User: The target is the twitching motility protein PilT from Verrucomicrobiota.

Target sequence: MRLVIDTNILVSALRSSQGASRAVLNLLYENPQGFTPVLSVPLYHEYQDVLCRPGMVPIPRKDIMAFCRAFAAMSVHQPIYFLWRPQLPDPKDEMALELAVAAGADYIITHNISDFPITSHFGVTALTPGKFLSQIHIKTP

Starting binder: QEEEEEEEDEDEEEEEYKLFEELMRLLEGAVEKFDKERKSSEVSEEEIRRKGRKLFKLFMKLFDLRLQ

In silico complex, binder last:
Amino acid sequence: MRLVIDTNILVSALRSSQGASRAVLNLLYENPQGFTPVLSVPLYHEYQDVLCRPGMVPIPRKDIMAFCRAFAAMSVHQPIYFLWRPQLPDPKDEMALELAVAAGADYIITHNISDFPITSHFGVTALTPGKFLSQIHIKTP
Amino acid sequence: QEEEEEEEDEDEEEEEYKLFEELMRLLEGAVEKFDKERKSSEVSEEEIRRKGRKLFKLFMKLFDLRLQ
């Protein structure tokens, strides 16, 4: 499965070691055969921009940059070659949907499912991290 | 005379902090080395991602030690 990880998931995962957002990130290296994150240049820059905002996450900038590089290293990189006509109200949600469509992703993992009302039209499902984990029947050891 | 004494709690805390900083420095070096290998373009995409997953796992574990 290919996943688009919305920026708000990374924020939550870096604010707490407990919870569904962190469990989704752990899954990406614990079960790499089943789950692959996809990434575009615009989304990667959004990760850096948002995570580096003052007070957003409790880590120094150099560690944020190391996190982003490590996350990018394990991701499939999808180039974006075409003009995307706006489908969503928020331009940053457009970025996630555009990537998901271009990469053939199965899911967008986000806290804000309501930001993606038309994803099924493109064969993409928006899920919260908790709902995603529940759907794939991940068990804690 | 050598009355240099280490307060047990303060010395242990300083030693733990030095260990954590050393581990973070080693992680930073590994990420830089991996980035150079990625740019060489001689390594397969899957091998790059496999190494990336190892680095990401290491980052998350060290990060949790710092913030726990």
């Amino acid at each position: 499965m290919r996943l688009v990880i919305d920026t708000n998931i990374l924020v939550s995962a870096l604010r707490s070691s407990q919870g569904a957002s962190r469990a989704v990130l752990n899954l990406l290296y614990e079960n790499p055969q089943g789950f692959t994150p996809v990434l575009s240049v615009p989304l990667y820059h959004e990760y850096q921009d948002v995570l580096c905002r003052p007070g957003m996450v409790p880590i120094p900038r150099k560690d944020i940059m190391a996190f982003c590089r490590a996350f990018a290293a394990m991701s499939v990189h999808q180039p974006i070659y075409f003009l995307w006509r706006p489908q969503l109200p928020d331009p940053k949600d457009e970025m996630a949907l555009e990537l998901a469509v271009a990469a053939g992703a199965d899911y967008i993992i986000t806290h804000n499912i309501s930001d993606f009302p038309i994803t099924s039209h493109f064969g993409v499902t928006a899920l919260t991290p908790g709902k995603f984990l529940s759907q794939i029947h991940i068990k804690t050891p | 005379q050598e009355e240099e004494e280490e307060e047990e709690d303060e010395d242990e805390e300083e030693e733990e902090y030095k260990l954590f900083e050393e581990l973070m420095r080693l992680l930073e070096g590994a990420v830089e080395k991996f980035d150079k290998e990625r740019k060489s373009s001689e390594v397969s995409e899957e091998e790059i991602r496999r190494k990336g997953r190892k680095l990401f796992k290491l980052f998350m574990k060290l990060f949790d030690l710092r913030l726990q």

Expert: The structures and binding outcomes here are all predictions, with no measured affinities behind them.

User: In the first trial, the binder gets Glu28→Arg + Gly52→Asp + Phe56→Leu. What happens?

Expert: Predicted affinity falls sharply, so the starting design remains the baseline. No reliable binding pose emerges. The binder's Phe56 originally sits among target Leu25, Tyr29, Phe67, Ala70, Phe71 and Met74. Leucine may underfill that hydrophobic patch, while Asp52 could put a charge against its edge.

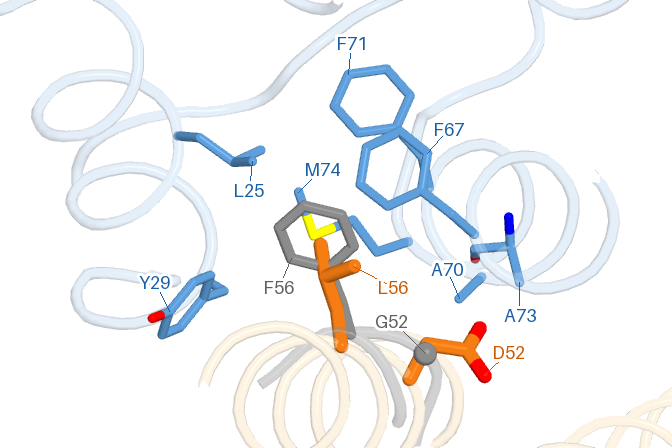
Phe56→Leu and Gly52→Asp near target Tyr29, Phe67 and Met74, with old side chains gray, new ones orange and target residues blue. These views use one predicted model apiece and draw its polar contacts as dashes; the text counts only contacts that most of the models share.

User: What about Glu7→Asp + Lys36→Arg + Gly52→Ala + Leu67→Val?

Expert: These swaps are predicted to be harmless but bring no gain, and the baseline stays. Ala52 rests against target Ala73 and Met74, which glycine only grazes, so there seems to be room for a methyl group. The other swapped positions make no lasting contact before or after.

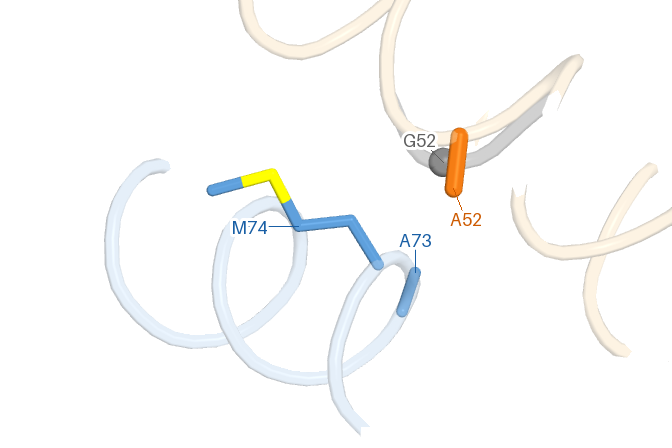
Gly52→Ala beside target Ala73 and Met74.

User: And Glu3→Val + Glu4→Asn + Met60→Leu + Arg66→Ile?

Expert: This set is predicted to stabilize the complex and becomes the baseline. On the binder's third helix, Leu60 keeps methionine's contacts with target Arg22 and Phe67 and adds Leu25 and Tyr29. Ile66 reaches target Ile59, where arginine had no steady partner. Positions 3 and 4 stay off the interface, so better hydrophobic packing is the likely reason, though neither new contact is tested alone.

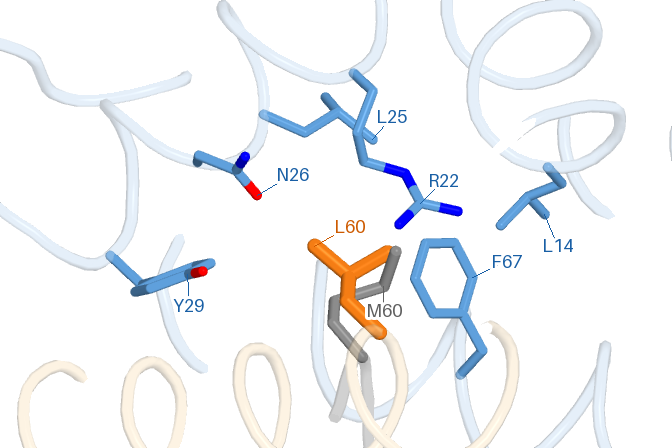
Met60→Leu among target Arg22, Leu25, Tyr29 and Phe67.

User: How does Asp35→Arg + Arg49→His + Arg53→Met + Phe63→Ile fare?

Expert: It is expected to hurt badly and is dropped. The binder's Phe63 touches target Leu14, Ile59, Asp63 and Phe67, but the smaller isoleucine holds only Ile59. His49 trades packing against target Met74 and Val76 for a hydrogen bond to the Met74 backbone. Met53 keeps arginine's partners and Arg35 remains marginal, which makes the lost packing a plausible cause.

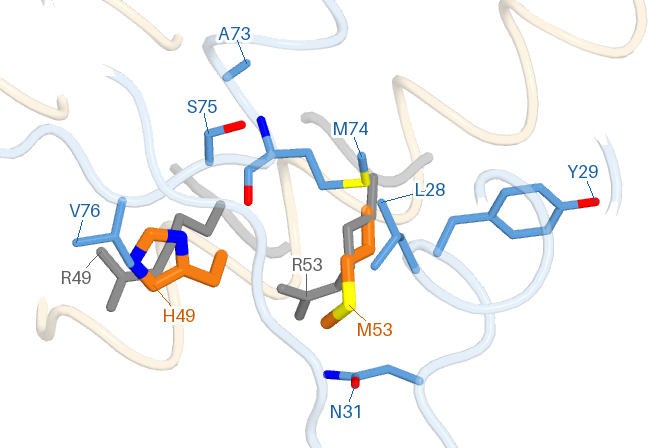
Arg53→Met and Arg49→His near target Tyr29, Met74 and Val76.

User: What does Ile48→Leu + Arg53→Trp + Leu60→Ala do?

Expert: It is predicted to destabilize the complex severely, and the baseline stands. With no dependable pose, the reasons are guesses. Alanine probably leaves a gap where Leu60 meets target Leu25, Tyr29 and Phe67, and a rigid tryptophan may not fit where Arg53 lies along target Tyr29 and Met74.

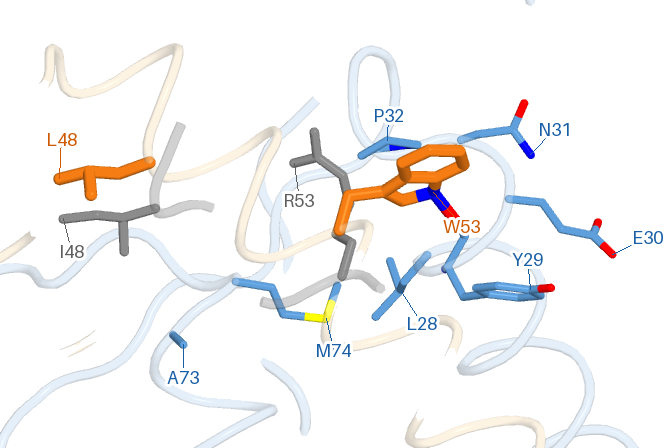
Arg53→Trp and Ile48→Leu near target Tyr29, Ala73 and Met74.

User: Next comes Met24→Pro + Arg38→Phe + Ile48→Thr + Phe63→Tyr.

Expert: Predicted affinity falls, so none of these is kept. Of the phenylalanine's partners, Tyr63 retains only target Ile59, perhaps because its hydroxyl suits the mostly nonpolar site poorly. Pro24 largely gives up methionine's contact with target Asp63 and may also distort the binder's second helix. Positions 38 and 48 have little contact to lose.

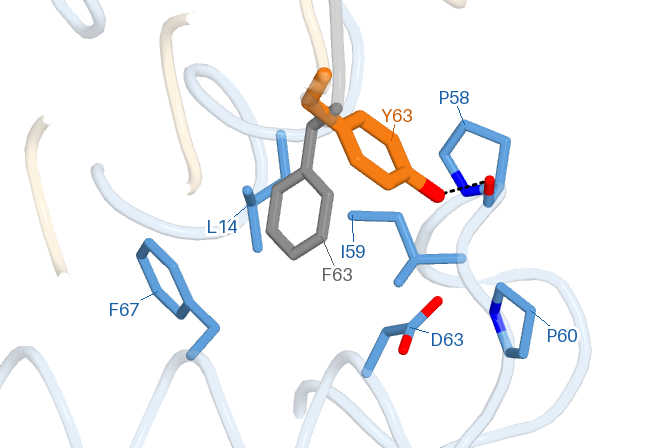
Phe63→Tyr near target Leu14, Ile59, Asp63 and Phe67.

User: What follows from Arg49→Glu + Phe56→Met + Phe59→Glu + Asp64→Gly?

Expert: The combination is predicted to be very harmful and is discarded. It has no credible pose. In the baseline, the binder's Phe59 covers target Ala66, Phe67 and Ala70, a surface likely to disfavor glutamate's charge. The swaps also remove the ring at 56 and the salt bridge from binder Asp64 to target Arg22, so several losses may add up.

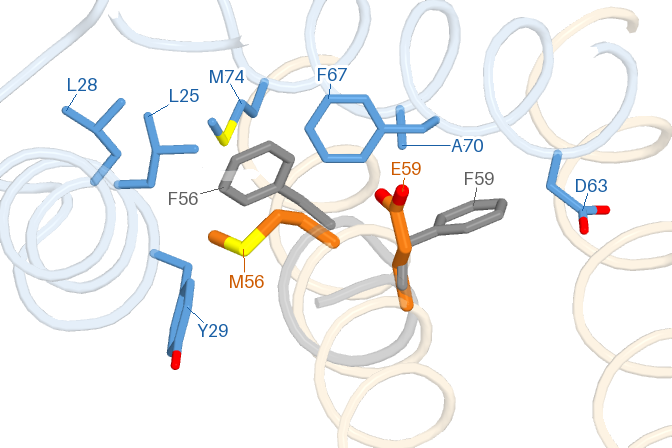
Phe59→Glu and Phe56→Met, overlaid on the baseline pose, near target Tyr29, Phe67 and Ala70.

User: And with Arg49→Leu + Arg53→Tyr + Phe56→Leu + Phe59→Leu?

Expert: Predicted affinity drops steeply, leaving the baseline in place. Leu56 picks up target Ala70 but loses Leu25 and Phe71. Leu59 lets go of target Ala70 and Leu49 of target Val76, while Tyr53 adds target Pro32. Being hydrophobic is apparently not enough here, since leucine lacks the reach and flat face of phenylalanine.

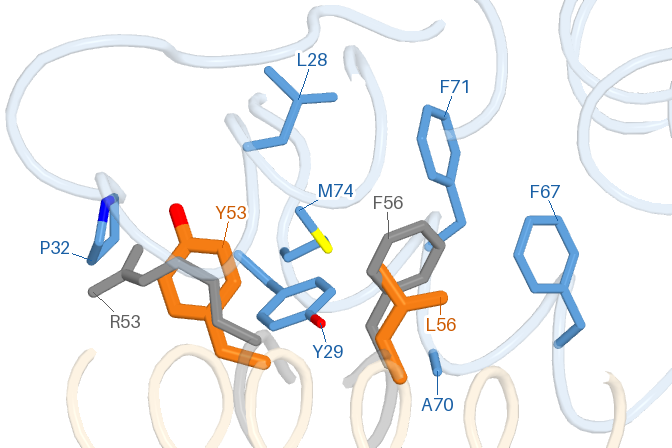
Phe56→Leu and Arg53→Tyr near target Tyr29, Pro32, Phe71 and Met74.

User: What is the outcome of Val31→Asp + Arg38→Tyr + Ile48→Asn + Arg49→Glu?

Expert: These are expected to hurt a great deal and are not adopted. Asp31 loses valine's contact with target Arg69, and Glu49 touches target Met74 but not Val76. Tyr38 and Asn48 make little or no contact. The salt bridge from binder Glu28 to target Lys62 also disappears, yet these modest changes do not fully explain so large a decline.

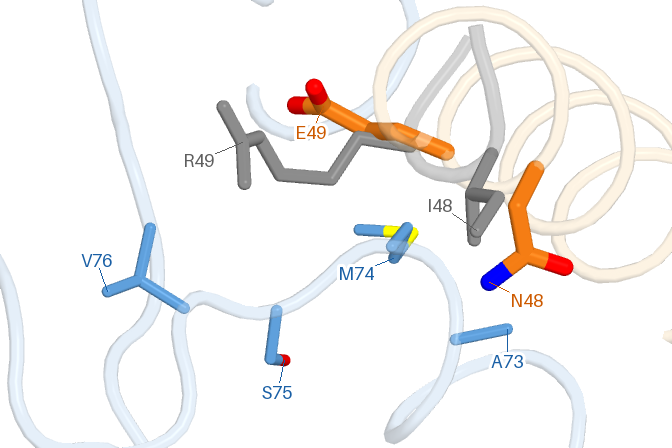
Arg49→Glu and Ile48→Asn near target Ala73, Met74 and Val76.

User: How about Glu28→Asp + Phe34→Tyr + Leu55→Phe + Leu60→Met?

Expert: They are predicted to destabilize the complex, and the baseline holds. The binder shifts, with Asp28 forming a salt bridge to target Arg69 instead of Lys62. Phe55 gains a firmer contact with target Ala70, but Tyr34 leaves target Ala73 and Met60 loses target Leu25. This fits a preference for leucine at 60, although the shift blurs the attribution.

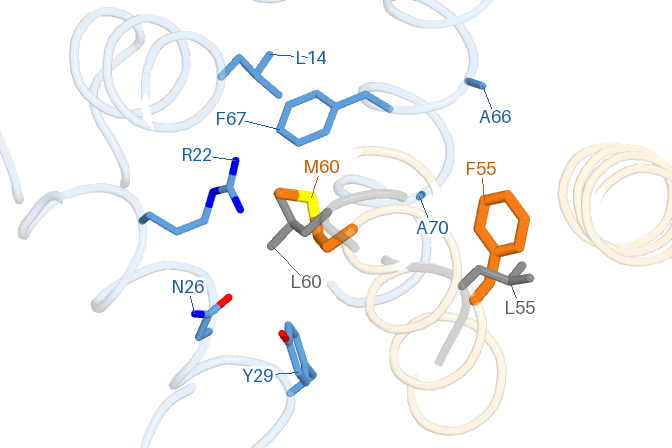
Leu60→Met and Leu55→Phe near target Arg22, Tyr29, Phe67 and Ala70.

User: What comes of Arg38→Ile + Arg49→Met + Gly52→Leu + Phe56→Gln?

Expert: A large fall in predicted affinity rules this set out. The binder finds no convincing placement. Glutamine would bring a polar amide into the hydrophobic patch that Phe56 fills, and leucine at 52 may crowd target Ala73 and Met74, where the small alanine is tolerated.

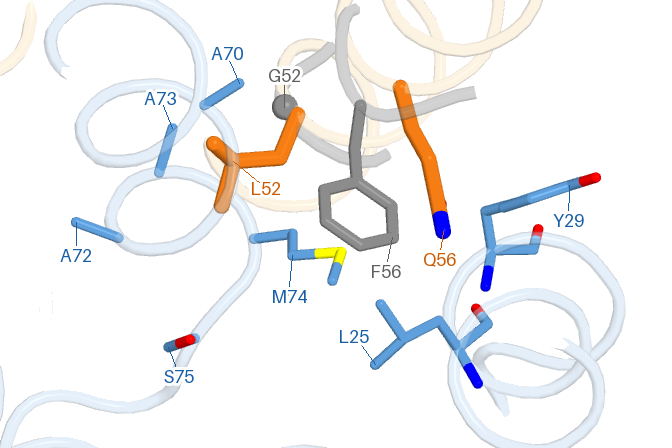
Phe56→Gln and Gly52→Leu, overlaid on the baseline pose, near target Tyr29, Ala73 and Met74.

User: And Arg49→Asp + Phe56→Trp + Phe59→Leu + Phe63→His?

Expert: This group is predicted to be strongly harmful, so the baseline is unchanged. The pose is too uncertain to read new contacts from. The binder's Phe56, Phe59 and Phe63 all lean on target Phe67, and replacing them together probably dismantles that cluster. Tryptophan may be too large, leucine too small and histidine too polar.

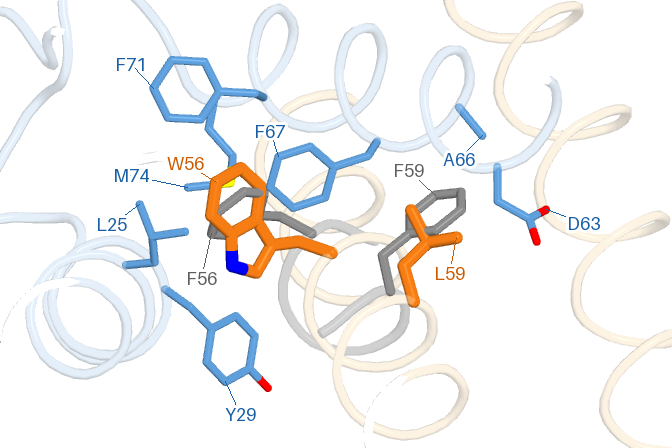
Phe56→Trp and Phe59→Leu near target Tyr29, Phe67 and Phe71.

User: What happens with Glu10→Pro + Phe20→Tyr + Asp35→Glu?

Expert: Predicted affinity rises, and this variant is the new baseline. The binder's Phe20 has no steady partner, whereas tyrosine's hydroxyl forms a hydrogen bond with target Asp63. Binder Phe56 also gains target Leu28, though Val31 loses target Arg69. Pro10 is off the interface and Glu35 only brushes target Arg69, so the hydrogen bond is an appealing but unisolated explanation.

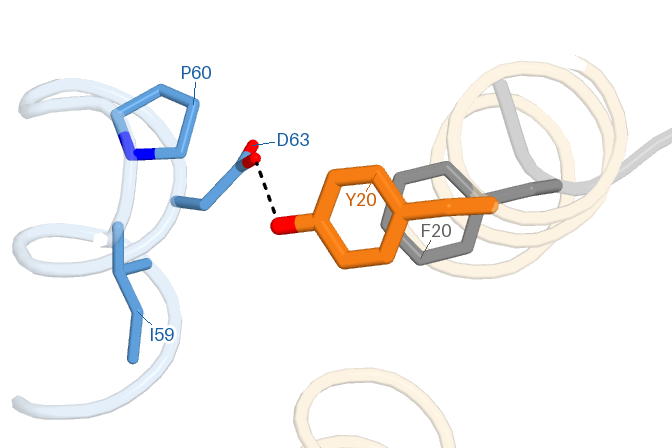
Phe20→Tyr beside target Ile59, Pro60 and Asp63.

User: Now take Tyr20→Asp + Leu60→Tyr + Phe63→Leu + Ile66→Ala.

Expert: These are predicted to destabilize the complex heavily and are set aside. Asp20 loses the hydrogen bond to target Asp63, and Ala66 no longer reaches target Ile59. Tyr60 and Leu63 both lose target Phe67. Tyr60 does form hydrogen bonds with target Arg22, but they appear unable to offset the losses.

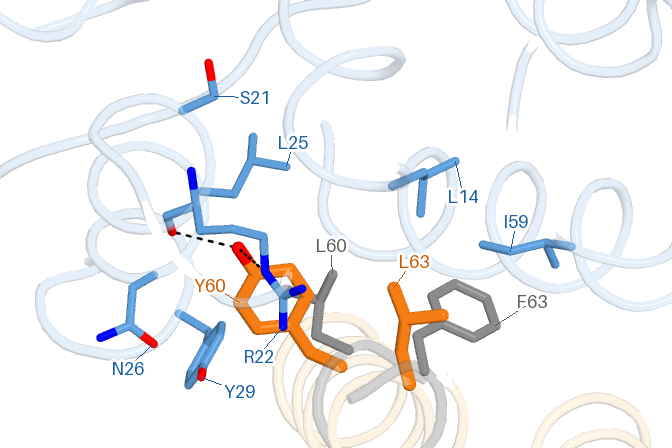
Leu60→Tyr and Phe63→Leu near target Leu14, Arg22, Tyr29 and Ile59.

User: What about Arg49→Phe + Ile66→Thr + Leu67→Ile?

Expert: They are expected to hurt substantially, and the baseline stays. Phe49 keeps arginine's contacts with target Met74 and Val76, so the trouble may lie in the binder's tail. The more polar Thr66 loses target Ile59. Ile67 touches that residue instead, but abandons target Leu14, Arg15, Ser16 and Pro58, which leucine contacts in the baseline.

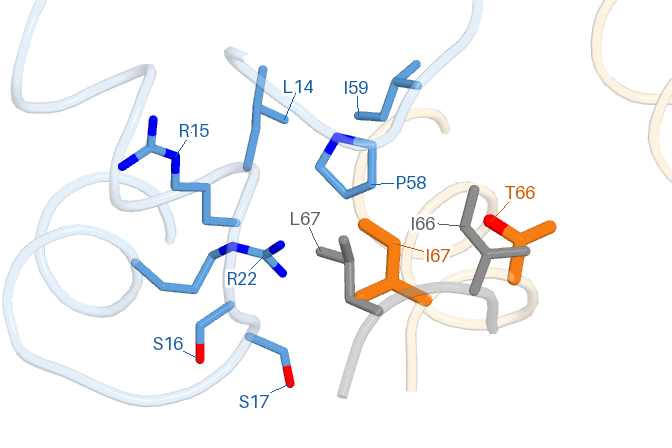
Leu67→Ile and Ile66→Thr near target Leu14, Ser16, Pro58 and Ile59.

User: How does Arg38→Tyr + Ile48→Leu + Phe63→Tyr turn out?

Expert: Predicted affinity falls a long way, so the swaps are rejected. Tyr63 keeps target Leu14 and Ile59 and forms a hydrogen bond to the Leu14 backbone, but it loses target Asp63 and Phe67. Positions 38 and 48 are peripheral before and after. As in the earlier Tyr63 trial, the hydroxyl may draw the ring away from target Phe67.

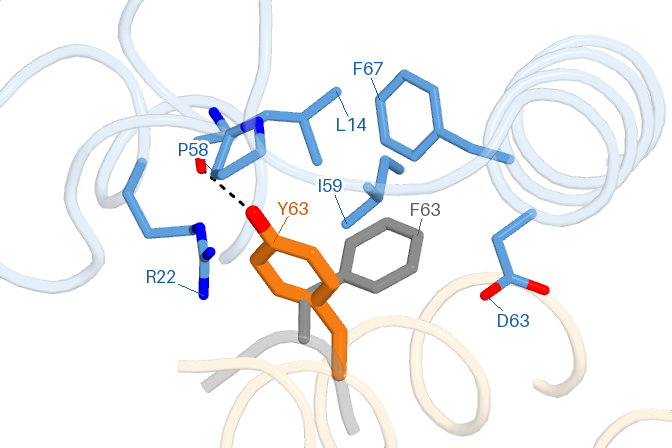
Phe63→Tyr near target Leu14, Ile59, Asp63 and Phe67.

User: And Glu2→Pro + Glu28→Leu + Arg49→Lys + Leu67→Val?

Expert: The set is predicted to be helpful and becomes the baseline. Leu28 lies against target Lys62, giving up a salt bridge but removing a negative charge near target Asp63. Val67 trades target Leu14 and Arg15 for Ser17 and Ile59, and binder Gln68 gains a backbone hydrogen bond to target Ser16. Lys49 keeps only target Met74, and Pro2 makes no contact. Reduced repulsion and a better seated tail may both contribute, although Val67 brought no gain in its earlier combination.

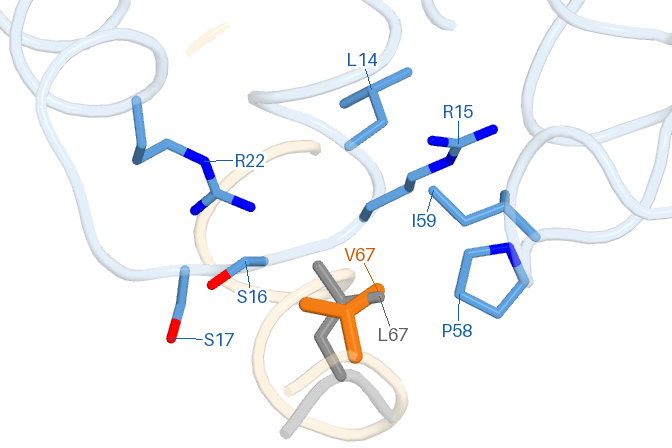
Leu67→Val near target Ser16, Ser17, Pro58 and Ile59.

User: What does Leu19→Glu + Asp64→Asn + Gln68→Asn do?

Expert: Predicted affinity is essentially unchanged, so the baseline is retained. Asn64 still touches target Ser17 and replaces the salt bridge to target Arg22 with a hydrogen bond, suggesting that the charge is dispensable. Asn68 extends the backbone hydrogen bonding from target Ser16 to Ser17, with no net benefit. Position 19 stays out of contact.

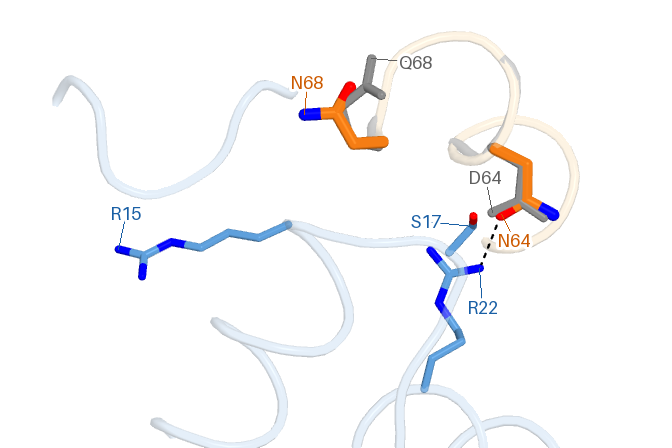
Gln68→Asn and Asp64→Asn near target Arg15, Ser17 and Arg22.

User: What about Leu28→Phe + Lys49→Asn + Lys57→Gly + Leu60→Lys?

Expert: It is predicted to be very harmful and is not carried forward. No trustworthy pose results. Lysine at 60 would put a positive charge beside target Arg22 and into the hydrophobic site around Leu25 and Phe67. Gly57 removes a side chain that rests on target Tyr29 and may weaken the binder's helix.

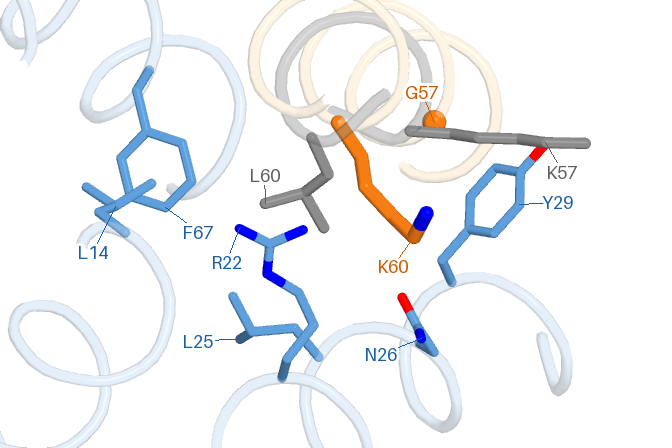
Leu60→Lys and Lys57→Gly near target Arg22, Leu25, Tyr29 and Phe67.

User: Which design is best overall, and what does this target want from a binder?

Expert: The best is the baseline from trial 17, which also carries the swaps from trials 3 and 13. Its predicted affinity is far above that of the start, and its interface is modelled with confidence.

Final binder: QPVNEEEEDPDEEEEEYKLYEELMRLLLGAVEKFEKERKSSEVSEEEIKRKGRKLFKLFLKLFDLIVQ

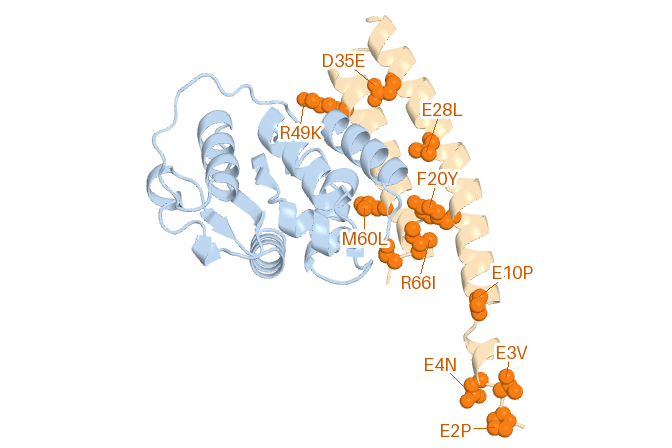
The whole final complex, with the target pale blue, the binder pale orange and side chains that differ from the start as orange spheres.

The predictions favor a hydrophobic face on the binder's third helix, built from Phe56, Phe59, Leu60 and Phe63. All lean on target Phe67, and together they cover the surface from target Leu14 and Ile59 to Leu25, Tyr29 and Met74. Every set that replaces one of those phenylalanines, or Leu60, is predicted to bind worse.

At the binder's tail, the predictions favor Ile66 and Val67 against target Ile59, and aspartate or asparagine at 64 to meet target Arg22. On the second helix, they favor Tyr20 for a hydrogen bond to target Asp63 and the uncharged Leu28 against target Lys62. Near target Met74, they favor long basic side chains at 49 and 53, with glycine or alanine at 52.

The things to avoid appear to be charged or polar groups in the hydrophobic patch, smaller or bulkier substitutes for its rings, and hydrogen bonds gained at the cost of packing. Because the swaps always come in groups, each preference for a single position remains an inference.